Side-chain replacements in a minibinder against a Paenibacillus MarR family regulator

The starting design was a helical minibinder of 67 residues, set against a largely helical surface of a MarR family winged helix-turn-helix transcriptional regulator from Paenibacillus.

Target sequence: MEKEFRPYNITRSQWIAMYYIYTHKSMTQRELAEELSIKEPSVVRLLQKLEAEGYLLRSIDDTDKRMKQIQLSDLGTQVCLKLLPIAEKFKQDTIAGISQDDLHTFESVLQRMVDNTRK

Starting design: MFDEEIEEIKEAFDNGEDTKEVFRETLNVFLEVLAKGGFKDYKAVYQVVELSALLIKVLRRMRAENQ

Predicted complex (target, then binder):
Amino acid sequence: MEKEFRPYNITRSQWIAMYYIYTHKSMTQRELAEELSIKEPSVVRLLQKLEAEGYLLRSIDDTDKRMKQIQLSDLGTQVCLKLLPIAEKFKQDTIAGISQDDLHTFESVLQRMVDNTRK
Amino acid sequence: MFDEEIEEIKEAFDNGEDTKEVFRETLNVFLEVLAKGGFKDYKAVYQVVELSALLIKVLRRMRAENQ
Repeated sequence: MEKEFRPYNITRSQWIAMYYIYTHKSMTQRELAEELSIKEPSVVRLLQKLEAEGYLLRSIDDTDKRMKQIQLSDLGTQVCLKLLPIAEKFKQDTIAGISQDDLHTFESVLQRMVDNTRK
Repeated sequence: MFDEEIEEIKEAFDNGEDTKEVFRETLNVFLEVLAKGGFKDYKAVYQVVELSALLIKVLRRMRAENQ
């Protein structure tokens, strides 16, 4: 997955952010941080990179950047959608041939191991 | 979504830090990623793959240390 993003000068994390912005049509910086479960300074750095590549439209905000609506540019939208089938294939391929029962058991075993480390 | 935490754990592993602590940290982040979106979310699926690879390496080192 990371190799396929290189020609567009973005990482996996950057594409994920573009995808969330695309599906919400626009987002505030705080909303994006919440969706990505990362701290706002990390979101700021991510957005600065996407903006430098020409993938964002941001409204000018004289008072509170957290309330600014963040949108993809036309170029950002094109890149986001071009890479979407690659991300979807990766998601499907990762669990291909693995039953839902096996996935549940896997999570249960992980939980048991975590519980054992806390004793 | 946990990318910084995963990179910190990978660095701790590579630097030979306490393998039991690396194991515990890896497991905790793994469960958090599964709870956030698991196999349905584009970001979480990628992180599950990274954490799985790391966990395999951690378990192998722990076995070697317990000989």

Binder helix 2 laid L27, F30, L31 and L34 along the target's C-terminal helix, between F106 and V114. Helix 3 placed Y42, V45, Y46 and V49 against a patch that included target R12, W15, F90 and K91. The connecting loop reached target Y20 and I95, while the binder's N-terminus lay beside target L36 and S37.

Nothing was tested at the bench, and all structures and binding effects were computed. Each mutant was made from, and compared with, the baseline, meaning the best design up to that point. All replacements were in the binder.

(1) L34→D, in helix 2, made predicted binding much weaker. The leucine had rested against target E107, whereas the mutant could not be placed reliably on the target. Putting a carboxylate beside that glutamate probably exchanged nonpolar contact for repulsion. The starting design remained the baseline.

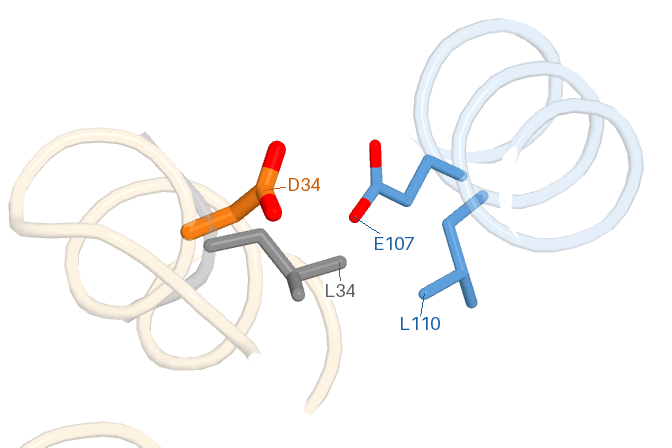
L34→D beside target E107 and L110, with the old side chain in gray, the new one in orange and target residues in blue. Each close-up shows one of several predicted models, with close polar atoms joined by dashes; the discussion ignores those that don't recur across predictions.

(2) With F23→E, F30→L and L31→R together in helix 2, the modelled interface deteriorated. E23, like F23, only grazed the target. L30 kept target L110 but lost F106, and R31 gave up target L110 and Q111 while approaching the similarly charged R118. Binder L27 also lost target V114. Reduced hydrophobic cover and repulsion were both plausible causes, but no replacement could be singled out, and none was kept.

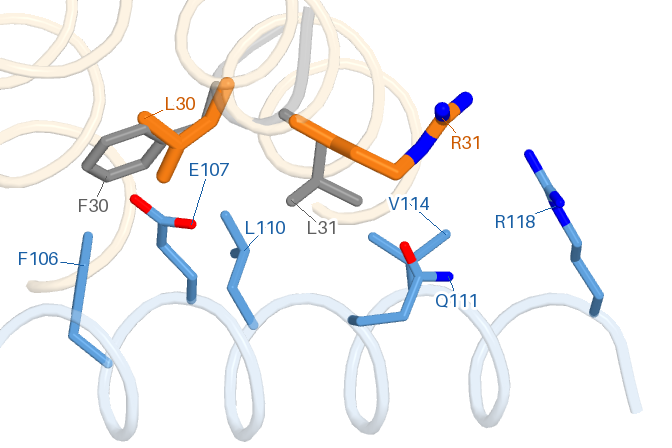
L31→R and F30→L with target F106, E107, L110, Q111, V114 and R118.

(3) Predicted binding was far weaker after V49→L in helix 3. Valine had sat against target F90, and with leucine no dependable binding arrangement emerged. Because both residues are hydrophobic, the result suggested a snug site with little room for a longer, differently branched side chain. Valine was retained.

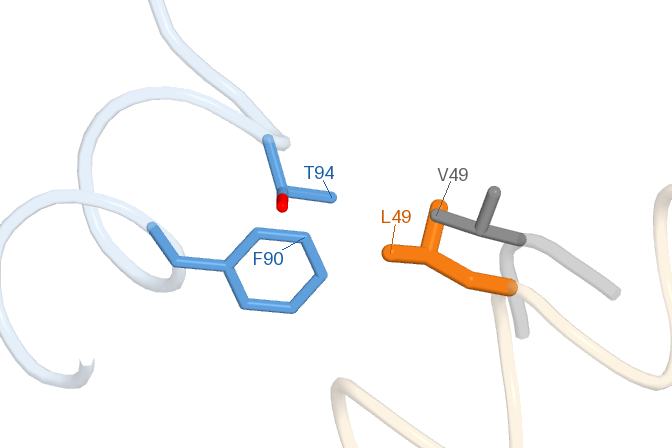
V49→L next to target F90 and T94.

(4) The loop replacement D41→W caused the modelled interface to deteriorate sharply. Aspartate had formed a hydrogen bond with target Y20, while the mutant's position on the target was uncertain. The bulky indole presumably could neither take over from the carboxylate nor fit in its space. The baseline was unchanged.

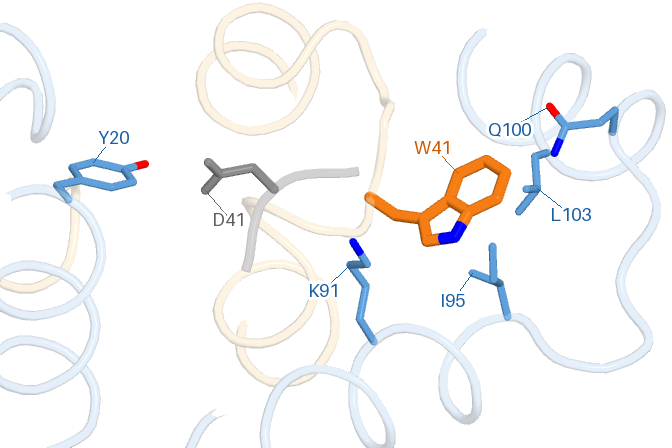
D41→W, with the mutant overlaid on the earlier design's pose, near target Y20, K91, I95, Q100 and L103.

(5) K43→D, early in helix 3, made predicted binding stronger. Lysine had simply leaned on target I16, and aspartate preserved that contact while adding a salt bridge to target R12. Binder M1 also gained packing against target S13, I16 and I38. Reversing the charge near an arginine probably accounted for at least part of the benefit. This mutant became the baseline.

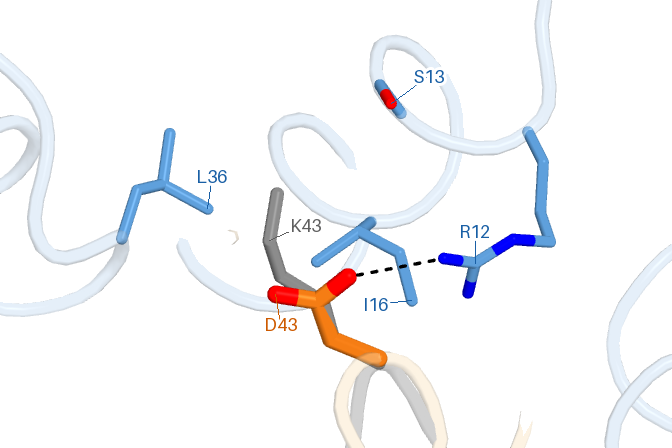
K43→D among target R12, S13, I16 and L36.

(6) When the same position underwent D43→P, the modelled interface deteriorated. Proline lay against target I16, Y19 and Y20, but the salt bridge to R12 disappeared, as did the packing of binder M1 on target S13, I16 and I38. New contacts from binder F2, K36 and D41 apparently did not compensate, and D43 stayed.

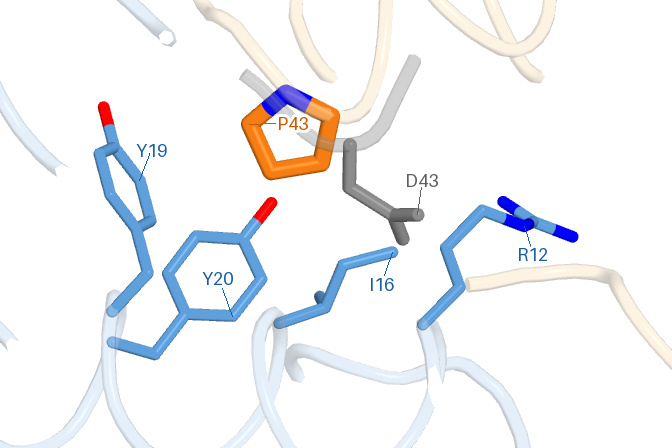
D43→P with target R12, I16, Y19 and Y20.

(7) E8→R, in helix 1, left predicted binding essentially unchanged. Neither side chain made lasting contact with the target, which probably explained why even a charge reversal mattered so little. The replacement was not carried forward.

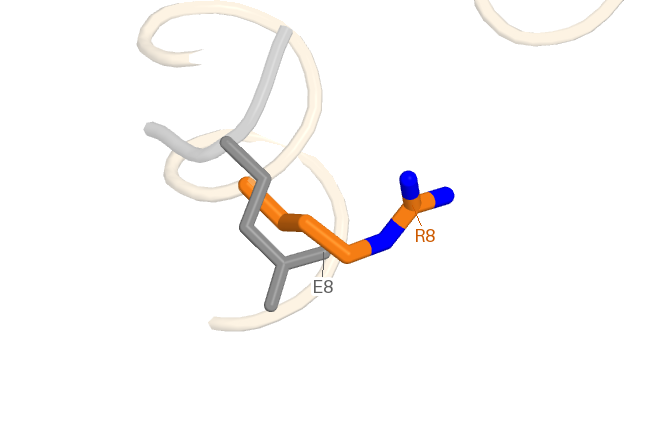
E8→R, with no target residue near enough to be shown.

(8) Combining Y42→P, D43→P and Y46→F in helix 3 gave a modelled interface about as good as the baseline's. P42 lost the tyrosine's packing on target W15, Y19 and L84 and its hydrogen bond to E88. P43 lacked the salt bridge to target R12 but covered W15, Y19 and Y20, and F46 extended its contacts to target M1, W15, I16 and A87. Binder F2 took over from binder M1 in bonding to the backbone of target L36. Gains and losses may have cancelled, and the baseline stood.

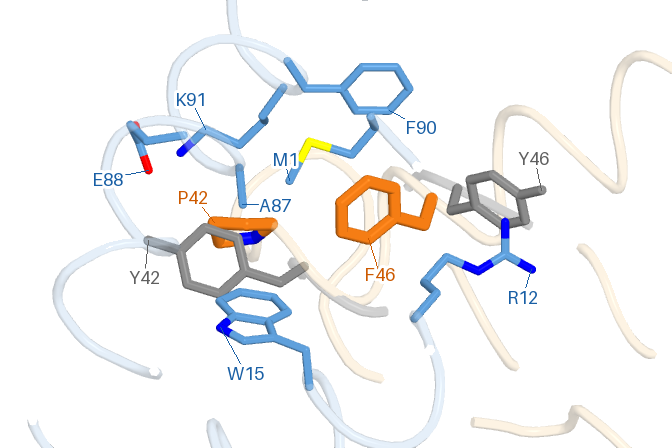
Y42→P and Y46→F with target M1, R12, W15, A87, E88, F90 and K91.

(9) Predicted binding held steady with R24→N in helix 2. Asparagine rested on target T117 as arginine had, suggesting that this contact required neither a long side chain nor a positive charge. The baseline kept R24.

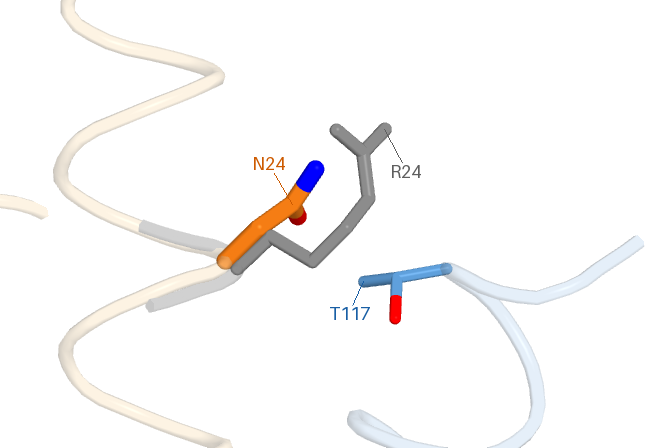
R24→N beside target T117.

(10) V45→D, in helix 3, weakened predicted binding. Aspartate still met target F90 and K91 but no longer reached T94, and the backbone of binder K40 lost its hydrogen bond to target K91. No salt bridge formed with that lysine, so the likely cost of burying a charge beside an aromatic ring went unrepaid. The mutant was set aside.

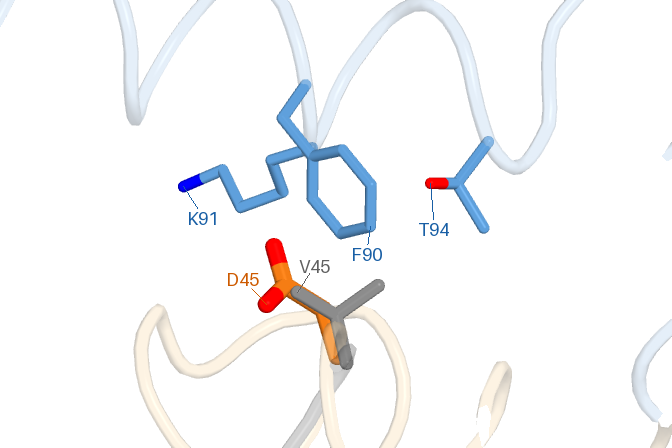
V45→D against target F90, K91 and T94.

(11) The modelled interface deteriorated with R24→M in helix 2. Methionine touched target T117 just as arginine and asparagine had, so the local contacts did not explain the result. Binder M1 lost packing on target S13, I16 and L36, although the link to position 24 was unclear. Arginine was again retained.

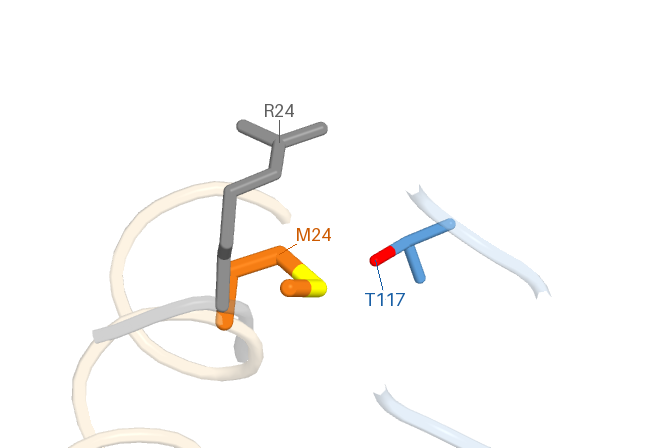
R24→M beside target T117.

(12) With F2→Y at the N-terminus, K40→D in the loop and Y46→F in helix 3, the modelled interface improved. Y2 only brushed target S37, and D40 kept the backbone hydrogen bond to target K91. F46 held target R12 and F90 while adding target M1 and I16, and binder E4 gained a hydrogen bond to target S42. A ring without the hydroxyl may have settled better, and an acid may have suited the surroundings of K91, but their effects were not separated. All three replacements entered the baseline.

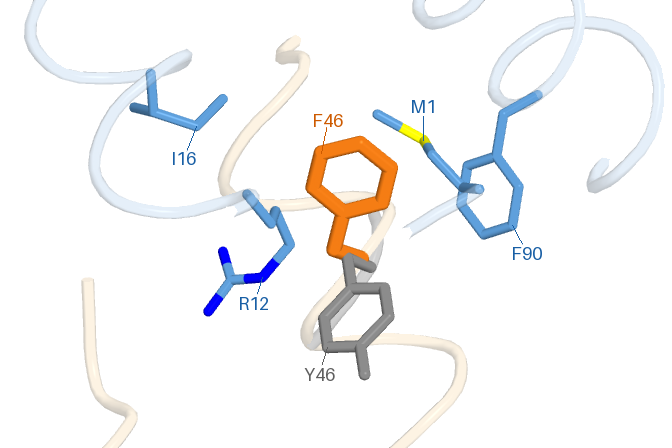
Y46→F among target M1, R12, I16 and F90.

(13) A mutant carrying M1→D and D3→E near the N-terminus, with F46→S in helix 3, showed much weaker predicted binding. Binder M1 had nestled among target S13, I16, L36 and I38 and bonded to the L36 backbone, whereas D1 made only glancing contact. E3 lost the salt bridge to target R12 and the hydrogen bond to S13 that D3 had made. S46 kept only target R12, and binder E4 lost its links to target S42 and R45. Nonpolar and polar losses probably both contributed, and the mutant was discarded.

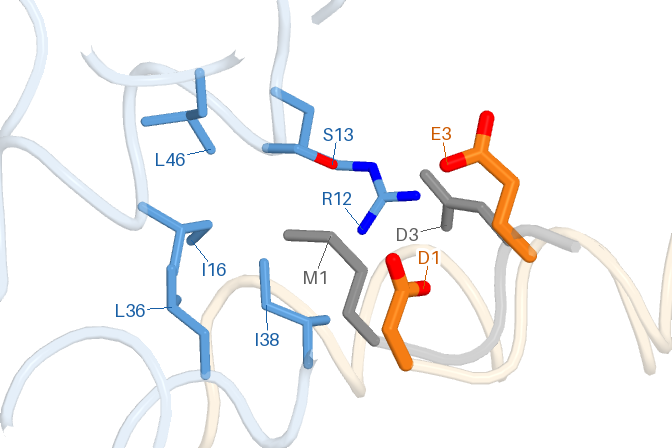
M1→D and D3→E with target R12, S13, I16, L36, I38 and L46.

(14) L27→A, in helix 2, strengthened predicted binding. Leucine had contacted target M113 and V114, while alanine lay on L110 instead. Binder F23 now packed against target L110 and M113, and binder K20 reached T117, although some contacts were lost, including binder N28 with target R118 and binder L31 with target V114. The small, helix-favoring side chain may have let its neighbors settle against the target. This mutant became the baseline.

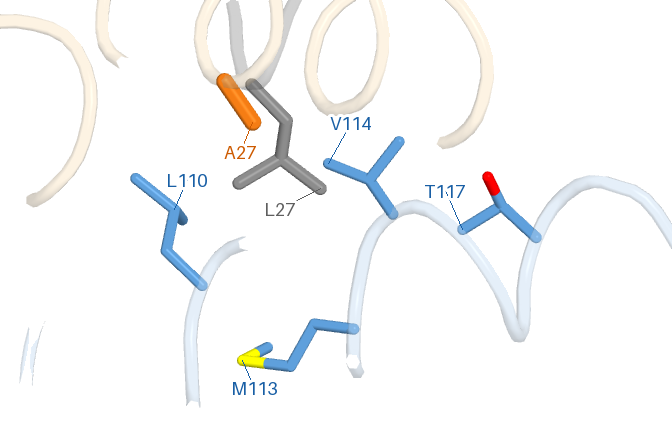
L27→A facing target L110, M113, V114 and T117.

(15) Introduced into this baseline, D43→P made the modelled interface deteriorate severely. Here aspartate contacted only target I16, so a broken salt bridge could not be the cause. Proline kept I16 and added target Y20, while binder M1 lost target I38. These small shifts did not account for so large an effect, and proline's restricted backbone may have been responsible. D43 was kept.

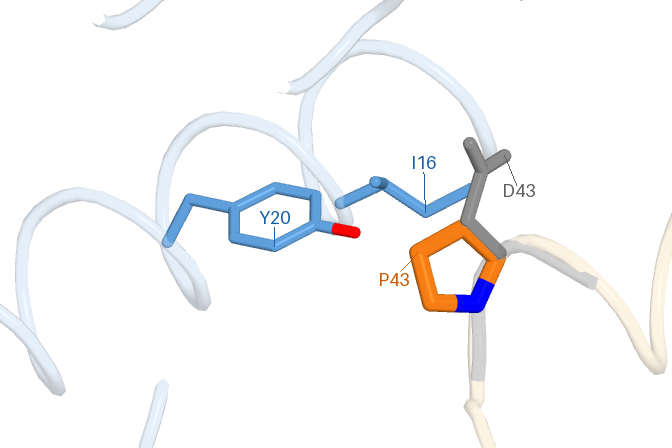
D43→P next to target I16 and Y20.

(16) D40→W in the loop, together with F46→L and Q47→Y in helix 3, left predicted binding far weaker. W40 lay on target I95 and Q100 but lacked the backbone hydrogen bond to K91. L46 lost target W15, and Y47 reached target R12 and I16 where glutamine had made no stable contact. Binder Y42 also lost target W15, and binder D41 its bond to target Y20. The added bulk may have displaced the loop and helix, though no single replacement could be blamed. None was adopted.

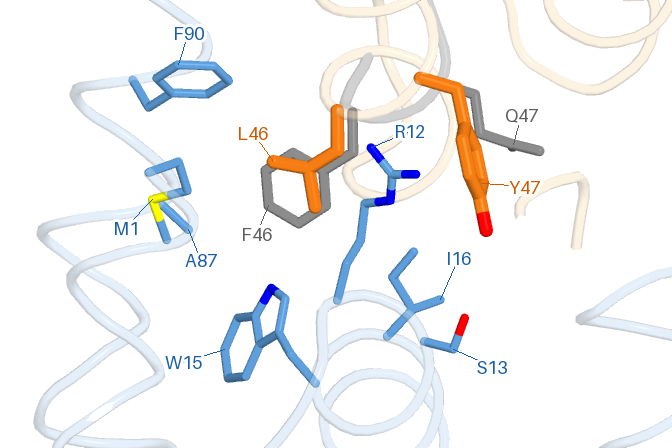
F46→L and Q47→Y with target M1, R12, S13, W15, I16, A87 and F90.

The best design overall was mutant 14, which carried F2→Y, L27→A, K40→D, K43→D and Y46→F. Its predicted binding was much stronger than that of the starting design, and its interface was modelled with confidence.

Final design: MYDEEIEEIKEAFDNGEDTKEVFRETANVFLEVLAKGGFDDYDAVFQVVELSALLIKVLRRMRAENQ

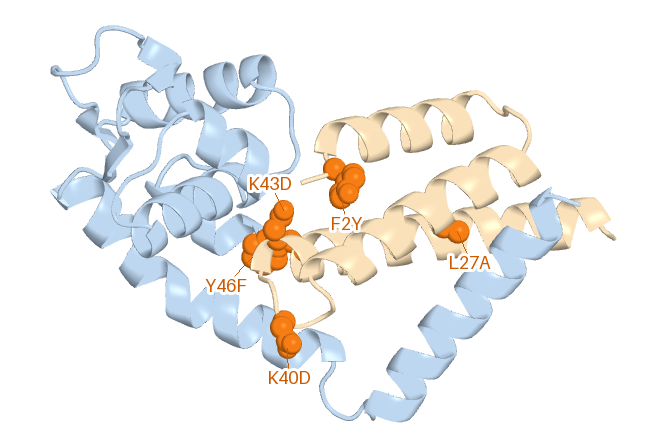
The whole final complex, with the target in pale blue, the binder in pale orange and side chains that differ from the start as orange spheres.

Taken together, the predictions favored closely fitted nonpolar side chains on helices 2 and 3, bordered by acidic residues. Along the target's C-terminal helix, they favored hydrophobic residues at binder positions 23, 30, 31 and 34 around a small alanine at 27. Around target W15 and F90, the modelled interface rested on binder valines 45 and 49 and on aromatic rings at 42 and 46, although those rings were only varied in combination and one mutant tolerated the loss of Y42.

At the edges, the favored design placed binder M1 against target I16, L36 and I38, and F39 against target I95 and L103. Binder D3 and E50 paired with target R12, E4 with target R45, and D41 with target Y20, while aspartate was preferred to lysine at binder position 43. The predictions argued against aspartate at binder positions 34 and 45, extra bulk at 41 and 49, methionine at 24 and proline on its own at 43.